Interviewer: The target is the Activator of Hsp90 ATPase homologue 1/2-like C-terminal domain-containing protein from Bacillales.

Target sequence: MEDISVYRYEDVIHAPIDLVFKYVDDDEKIKLWNTMLIENIYDNEENKPIPQPGTKFVTVQKLDKKIIKIDSELIEYEAPYKVVMHSHSKEGLSISRYLLSREHDGTRLIVEASLIPSSLFYKLTTKLLGWTAKFVFEEQYQNLKKYVENEADDD

Starting binder: QITEEEKEEELKEEERKIAMKAYLKGRKIVDKYDEEHEDDDDEELMAEFIEEMDEVMEEMMEEMEELRKKFKKQ

Here is the predicted structure of the unmutated complex.
């Protein structure tokens, strides 16, 4: 079944690539801009293992007033350039891609969120809600940009 | 001081609030029909689902229009 694009963000963040990458890789930095993330729970004891493909975790999020838990897996990890994650739910397979590259005045960040729906119902759900997700996610990534650029300027 | 750029940012902020409200209303409708949709072949149920979602989208579009009118009057 084909992916459905849920959201795409692309901008140049005026900060070094390693700093931008920290804000998509480090849970404590992600919490600064991602207002829905409560925590990631890693199954192997020691809080957060060294990231590598196959690392599994449970993402705990707050959506409106509900706490939801999502089974997630790191699929690709090439610091500081690329992170790909899969998340599994009854809606289907969610795919999140973070792609970074150097620009002469900063770092280009591309974020791609997509869903491989598990049913026609969830395919319709995604299409009917898709445009509203644009507004929600855009604000989150504008916050990411603000936090990263402020840290880069403070030094 | 309030500039035109600050007014435009305020408009975008209000648009995001309207869109978030529509998203949350839509999620509630999805949850309602998720409990009932075990049979994807239920054409009548799916038609009702689509109608309810369309109403949310139409309401949101109306709210966006009203918001934009208010900012033009300023």
């Amino acid at each position: 079944m084909e992916d459905i694009s849920v959201y795409r963000y692309e901008d140049v963040i005026h900060a070094p690539i390693d700093l931008v990458f920290k804000y998509v890789d480090d849970d404590e930095k992600i919490k600064l801009w991602n207002t829905m993330l409560i925590e990631n729970i890693y199954d192997n004891e020691e809080n957060k293992p060294i990231p590598q493909p196959g690392t599994k975790f449970v993402t705990v999020q707050k959506l409106d007033k509900k706490i939801i838990k999502i089974d997630s897996e790191l699929i690709e990890y090439e610091a500081p350039y690329k992170v790909v994650m899969h998340s599994h739910s009854k809606e289907g397979l969610s795919i999140s891609r973070y792609l970074l590259s150097r620009e002469h005045d900063g770092t280009r960040l591309i974020v791609e969120a997509s869903l491989i729906p598990s049913s026609l119902f969830y395919k319709l759900t995604t299409k009917l809600l898709g445009w509203t997700a644009k507004f929600v996610f855009e604000e989150q990534y504008q916050n990411l940009k603000k936090y990263v650029e402020n840290e880069a300027d403070d030094d | 001081q309030i500039t035109e750029e600050e007014k435009e940012e305020e408009l975008k902020e209000e648009e995001r609030k309207i869109a978030m409200k529509a998203y949350l209303k839509g999620r509630k409708i999805v949850d309602k029909y998720d409990e009932e949709h075990e049979d994807d072949d239920d054409e009548e149920l799916m038609a009702e689902f689509i109608e309810e979602m369309d109403e949310v989208m139409e309401e949101m579009m109306e709210e966006m229009e009203e918001l934009r009118k208010k900012f033009k009057k300023q």

Every structure and binding change here is computed, not measured.

The first round edits the binder with M20F, V30A and D31E. M20 touches the target's V136, V30 its F121 and T125, and D31 pairs with its K66. What happens?

Designer: Computed binding goes up, and this becomes the template for further edits. The pose shifts: F20 adds target L63, A30 sits against F121 and Y122, and E31 pairs with K90. A smaller residue at 30 may let the helix settle against those rings, but no edit can be credited alone.

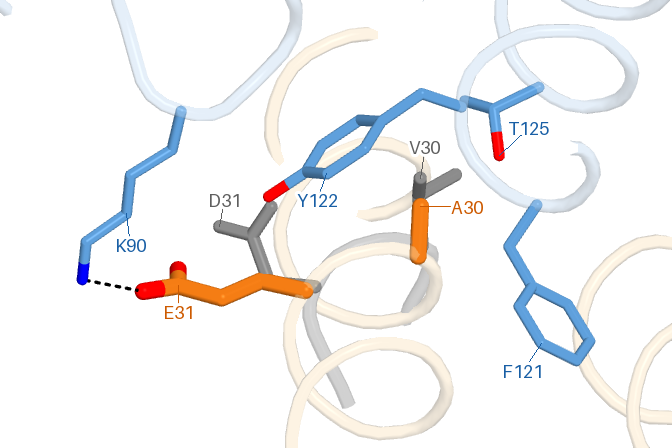
V30A and D31E near target K90, F121, Y122 and T125, with the old binder overlaid on the new pose, old side chains gray, new ones orange and target residues blue. Each close-up shows one of several predicted models, with close polar atoms joined by dashes; the text counts only contacts that most of the models share.

Interviewer: Next come A30G, E31D and M53A. A30 and E31 hold those new contacts, while M53 lies against target T125, L128 and L129.

Designer: The modelled interaction gets much weaker. D31 still pairs with K90, but G30 hardly reaches the target and A53 keeps only L129. Lost hydrophobic packing is a likely cause, and glycine may also loosen the helix.

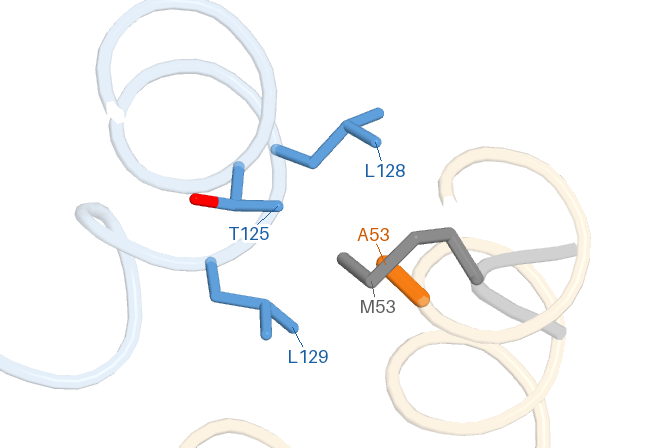
M53A beside target T125, L128 and L129.

Interviewer: What about F49H? In the binder's second helix, F49 rests on target F121 and L124.

Designer: It is predicted to be deleterious. H49 keeps F121 but loses L124, the pose shifts, and binder E31 parts from K90. This greasy patch seems to prefer phenylalanine to a smaller, more polar ring.

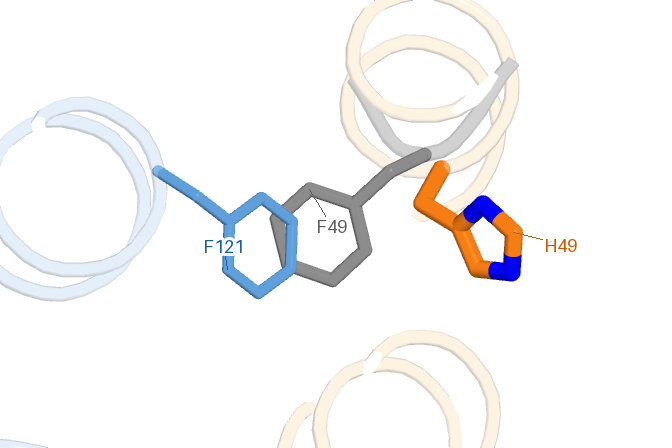
F49H by target F121, with the old binder overlaid on the new pose.

Interviewer: And Y23D, A30P and M53S? Y23 touches target L129, G130 and A133; A30 meets F121 and Y122; M53 covers T125, L128 and L129.

Designer: By the model, this variant is far less likely to bind. It has no reliable placement, so there are no contacts to read. Proline probably disrupts the first helix, while aspartate and serine remove nonpolar surface.

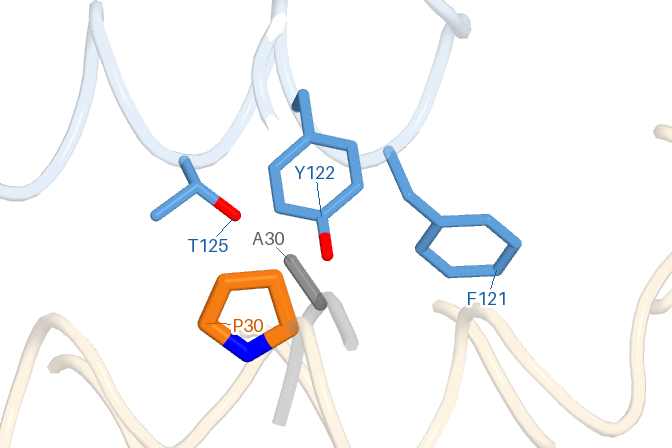
A30P with target F121, Y122 and T125.

Interviewer: Another round pairs Y23Q with A30H, again replacing the tyrosine by target L129 and the alanine by F121 and Y122.

Designer: Computed binding drops sharply, and the model cannot dock the binder with confidence. Histidine may crowd the target's rings, and glutamine lacks tyrosine's flat packing face. Either could be responsible.

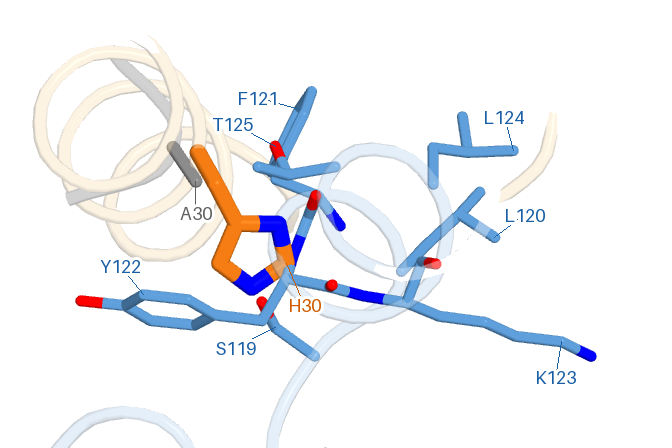
A30H overlaid on the template's pose, along target S119 through T125.

Interviewer: How does E31W fare, replacing the glutamate that forms a salt bridge with target K90?

Designer: The variant is predicted to bind more weakly. W31 only grazes K90 and Y122, so the large ring apparently gains too little packing to repay the lost charge pair.

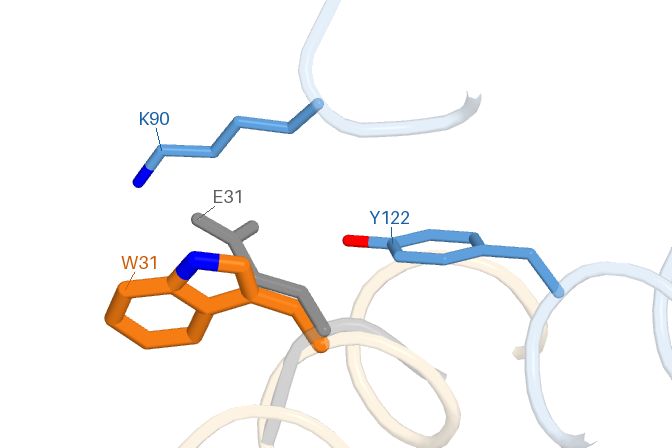
E31W near target K90 and Y122.

Interviewer: What of Y23H with A30L? Y23 lies along target L129, G130 and A133, and A30 against F121 and Y122.

Designer: The modelled interaction weakens. H23 hydrogen bonds to target T132, L30 trades Y122 for T125, and binder E31 switches from K90 to K66. Leucine's bulk may drive this rearrangement, though losing the tyrosine could matter too.

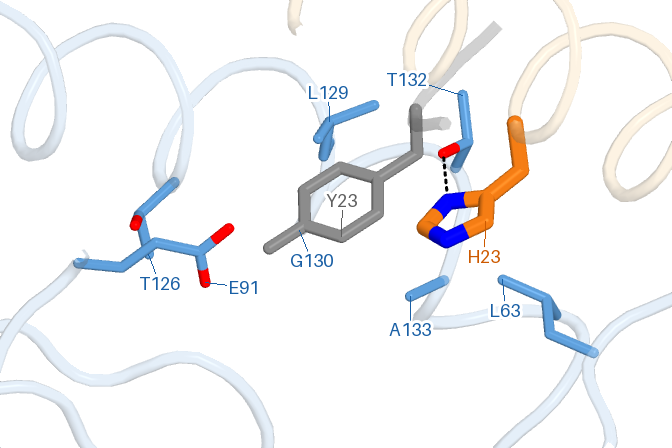
Y23H among target residues including E91, L129, G130, T132 and A133.

Interviewer: Still on the first round's template, R27L replaces an arginine that forms a salt bridge with target E91.

Designer: That is predicted to bind more tightly, and it becomes the template. L27 still touches E91 and also reaches Y122 and T125. Nonpolar packing seems worth more here than the charge pair, perhaps because water competes for the charges.

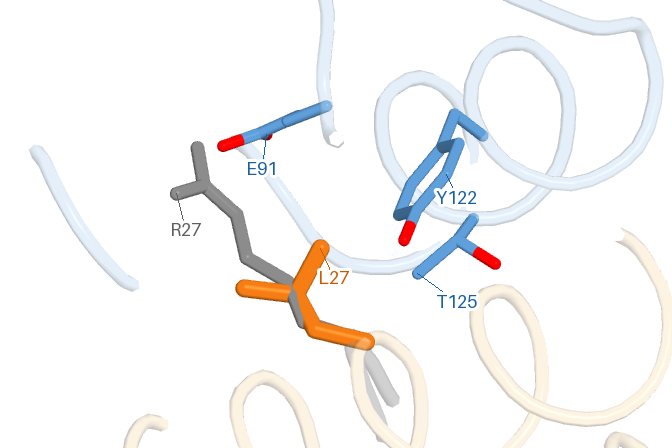
R27L with target E91, Y122 and T125.

Interviewer: Now E31M, D34T and M57Y. E31 pairs with target K90, D34 hydrogen bonds to S119 and touches Y122, and M57 contacts L129.

Designer: Computed binding goes down. T34 preserves the S119 bond and Y57 moves onto W131, but M31 only brushes K90 and Y122. The missing salt bridge is a plausible cause, as with E31W, although this round doesn't isolate it.

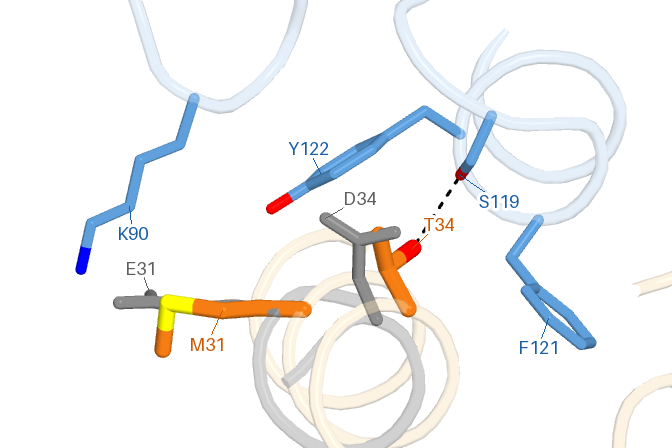
D34T and E31M near target K90, S119, F121 and Y122.

Interviewer: What does L24D do? The leucine leans on target L63 and D64.

Designer: It is predicted to be neutral, so the template keeps L24. D24 forms a salt bridge with target K66, which may roughly offset the packing given up.

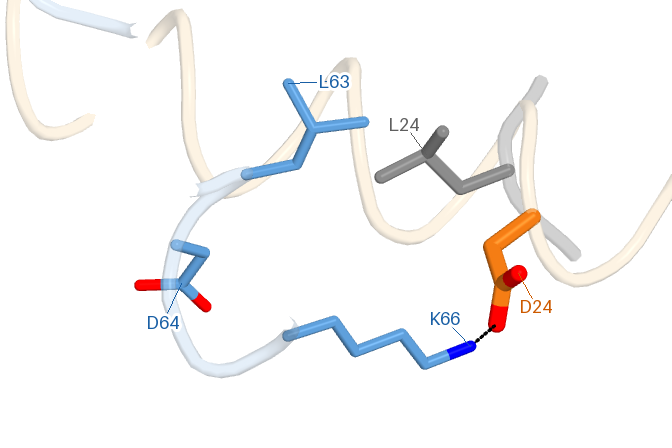
L24D beside target L63, D64 and K66.

Interviewer: And L27A, where leucine touches target E91, Y122 and T125?

Designer: The model makes this one less likely to bind. Alanine scarcely reaches those residues, which suggests that position 27 needs a nonpolar side chain long enough to span the gap.

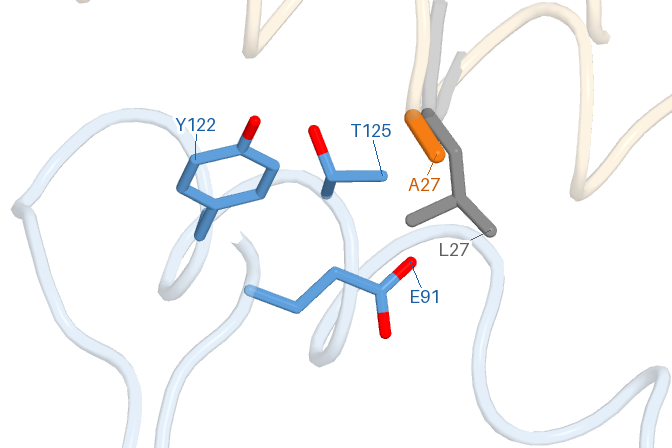
L27A facing target E91, Y122 and T125.

Interviewer: Then F20V with A30L. In this template, F20 contacts target A133 and V136, while A30 remains against F121 and Y122.

Designer: Predicted binding is much weaker, and no dependable complex emerges. A30L appears in an earlier weakened variant too, so crowding is plausible. Valine also offers less surface than phenylalanine and suits helices less well, but the effects can't be separated.

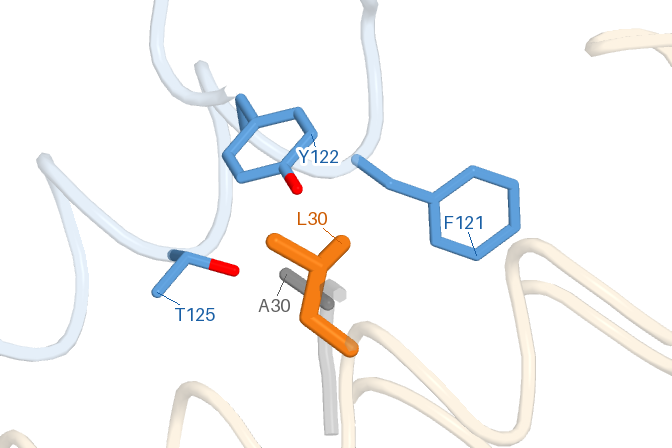
A30L with target F121, Y122 and T125.

Interviewer: How about M57N and M60A in the second helix? M57 rests on target L129, which M60 only skims.

Designer: The modelled interaction gets stronger, and both edits join the template. N57 hydrogen bonds to target W131 and the backbone of L128, while A60 sits against W131. Shorter side chains may make room for the tryptophan while giving it a polar partner, though each edit's share is unknown.

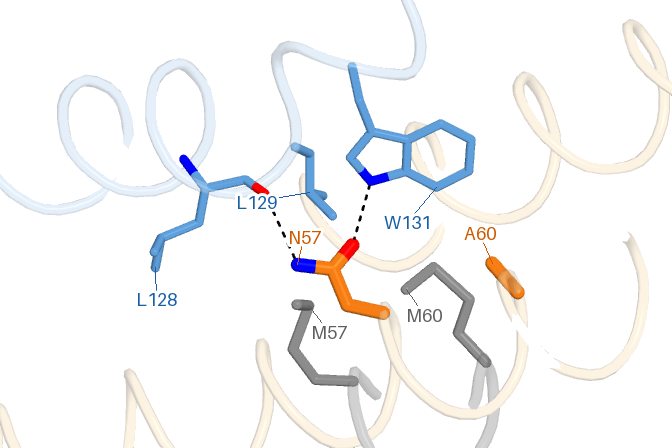
M57N and M60A around target L128, L129 and W131.

Interviewer: K70E reverses a charge near the binder's end, where the lysine has no lasting target contact. What follows?

Designer: Computed binding stays about the same, and K70 is retained. Glutamate finds no steady partner either, presumably because the position lies outside the interface.

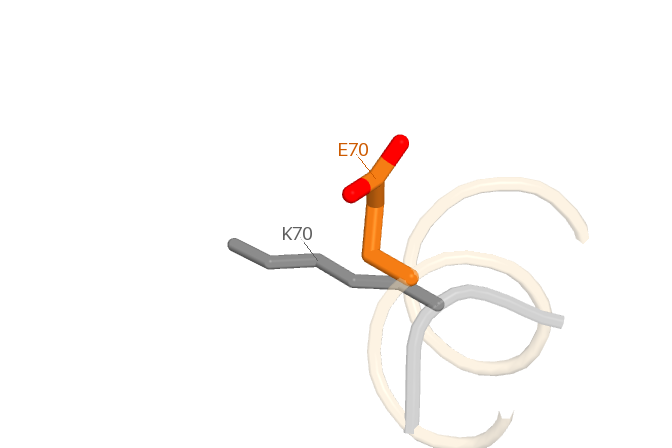
K70E, with no target residue close enough to draw.

Interviewer: What about D34N? The aspartate hydrogen bonds to target S119 and touches Y122.

Designer: The edit is predicted to be neutral and isn't carried forward. N34 keeps both contacts and adds F121. The negative charge therefore seems dispensable when a similarly shaped residue can make the hydrogen bond.

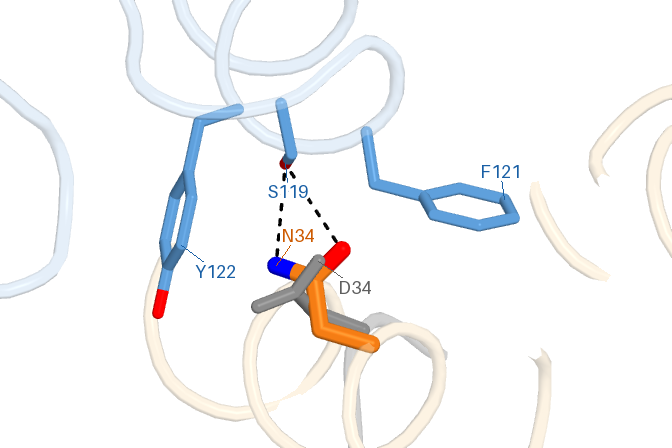
D34N near target S119, F121 and Y122.

Interviewer: N57S changes the asparagine that bonds to target W131 and the L128 backbone.

Designer: By the model, it is about as likely to bind, so N57 stays. Serine keeps the hydrogen bond to W131 but loses the one to L128, hinting that the backbone bond isn't essential.

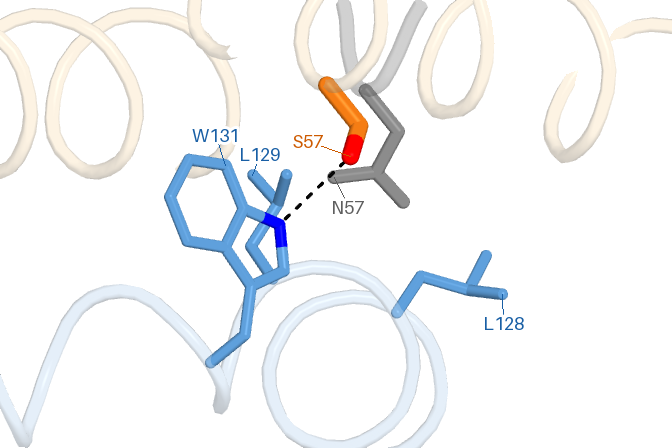
N57S beside target L128, L129 and W131.

Interviewer: And E15P with A60H? E15 lies against target F135, and A60 against W131.

Designer: Together they are predicted to be deleterious. Both new residues keep those partners, and although binder A19 loses W131, the contacts explain little. Proline may distort the first helix, or histidine may crowd the tryptophan.

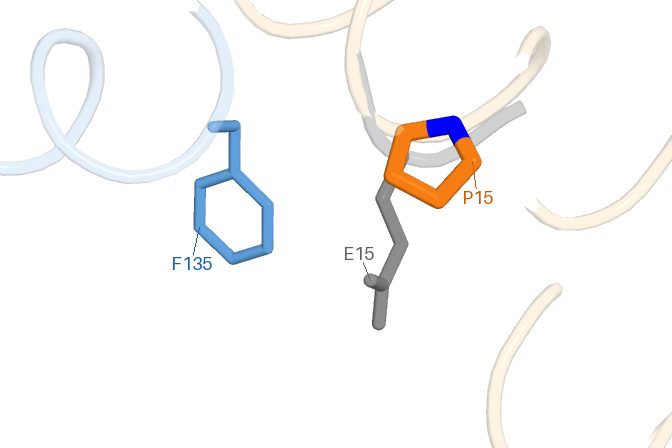
E15P next to target F135.

Interviewer: Which design comes out best overall?

Designer: The template carrying M20F, R27L, V30A, D31E, M57N and M60A. It has a confidently modelled interface and is predicted to bind far more tightly than the starting binder.

Final binder: QITEEEKEEELKEEERKIAFKAYLKGLKIAEKYDEEHEDDDDEELMAEFIEEMDEVNEEAMEEMEELRKKFKKQ

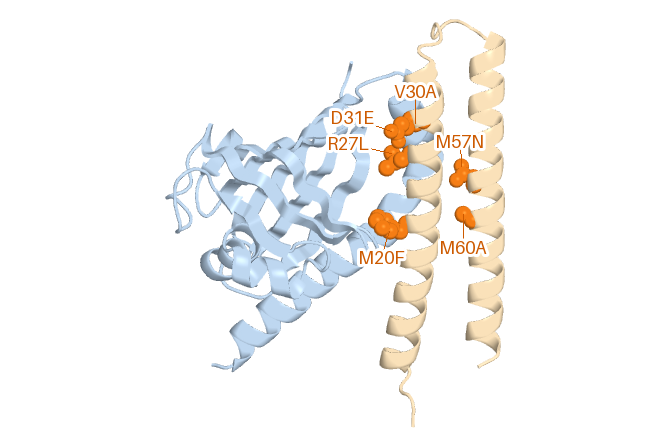
The final complex, with the target pale blue, the binder pale orange and side chains that differ from the start as orange spheres.

Interviewer: So what does this target want from a binder?

Designer: The predictions favor two helices covering the target's largely hydrophobic stretch from L120 to V136. Single edits give the clearest support for three binder positions: leucine at 27 to reach target Y122, phenylalanine at 49 against F121 and L124, and glutamate at 31 to pair with K90.

Combined edits suggest, less certainly, aromatic residues at binder positions 20 and 23, methionine at 53, and alanine at 30 and 60, where the target's rings come close. Small hydrogen-bonding side chains suit position 34, facing target S119, and position 57, facing W131. Positions 24 and 70 tolerate an acidic replacement.

The predictions argue against trimming 27 to alanine, putting histidine at 49, or swapping the charge at 31 for a hydrophobic group. With the caveat that the edits come in groups, they also disfavor shrinking 20, 23 or 53, placing glycine or a bulky residue at 30, and introducing proline into the first helix.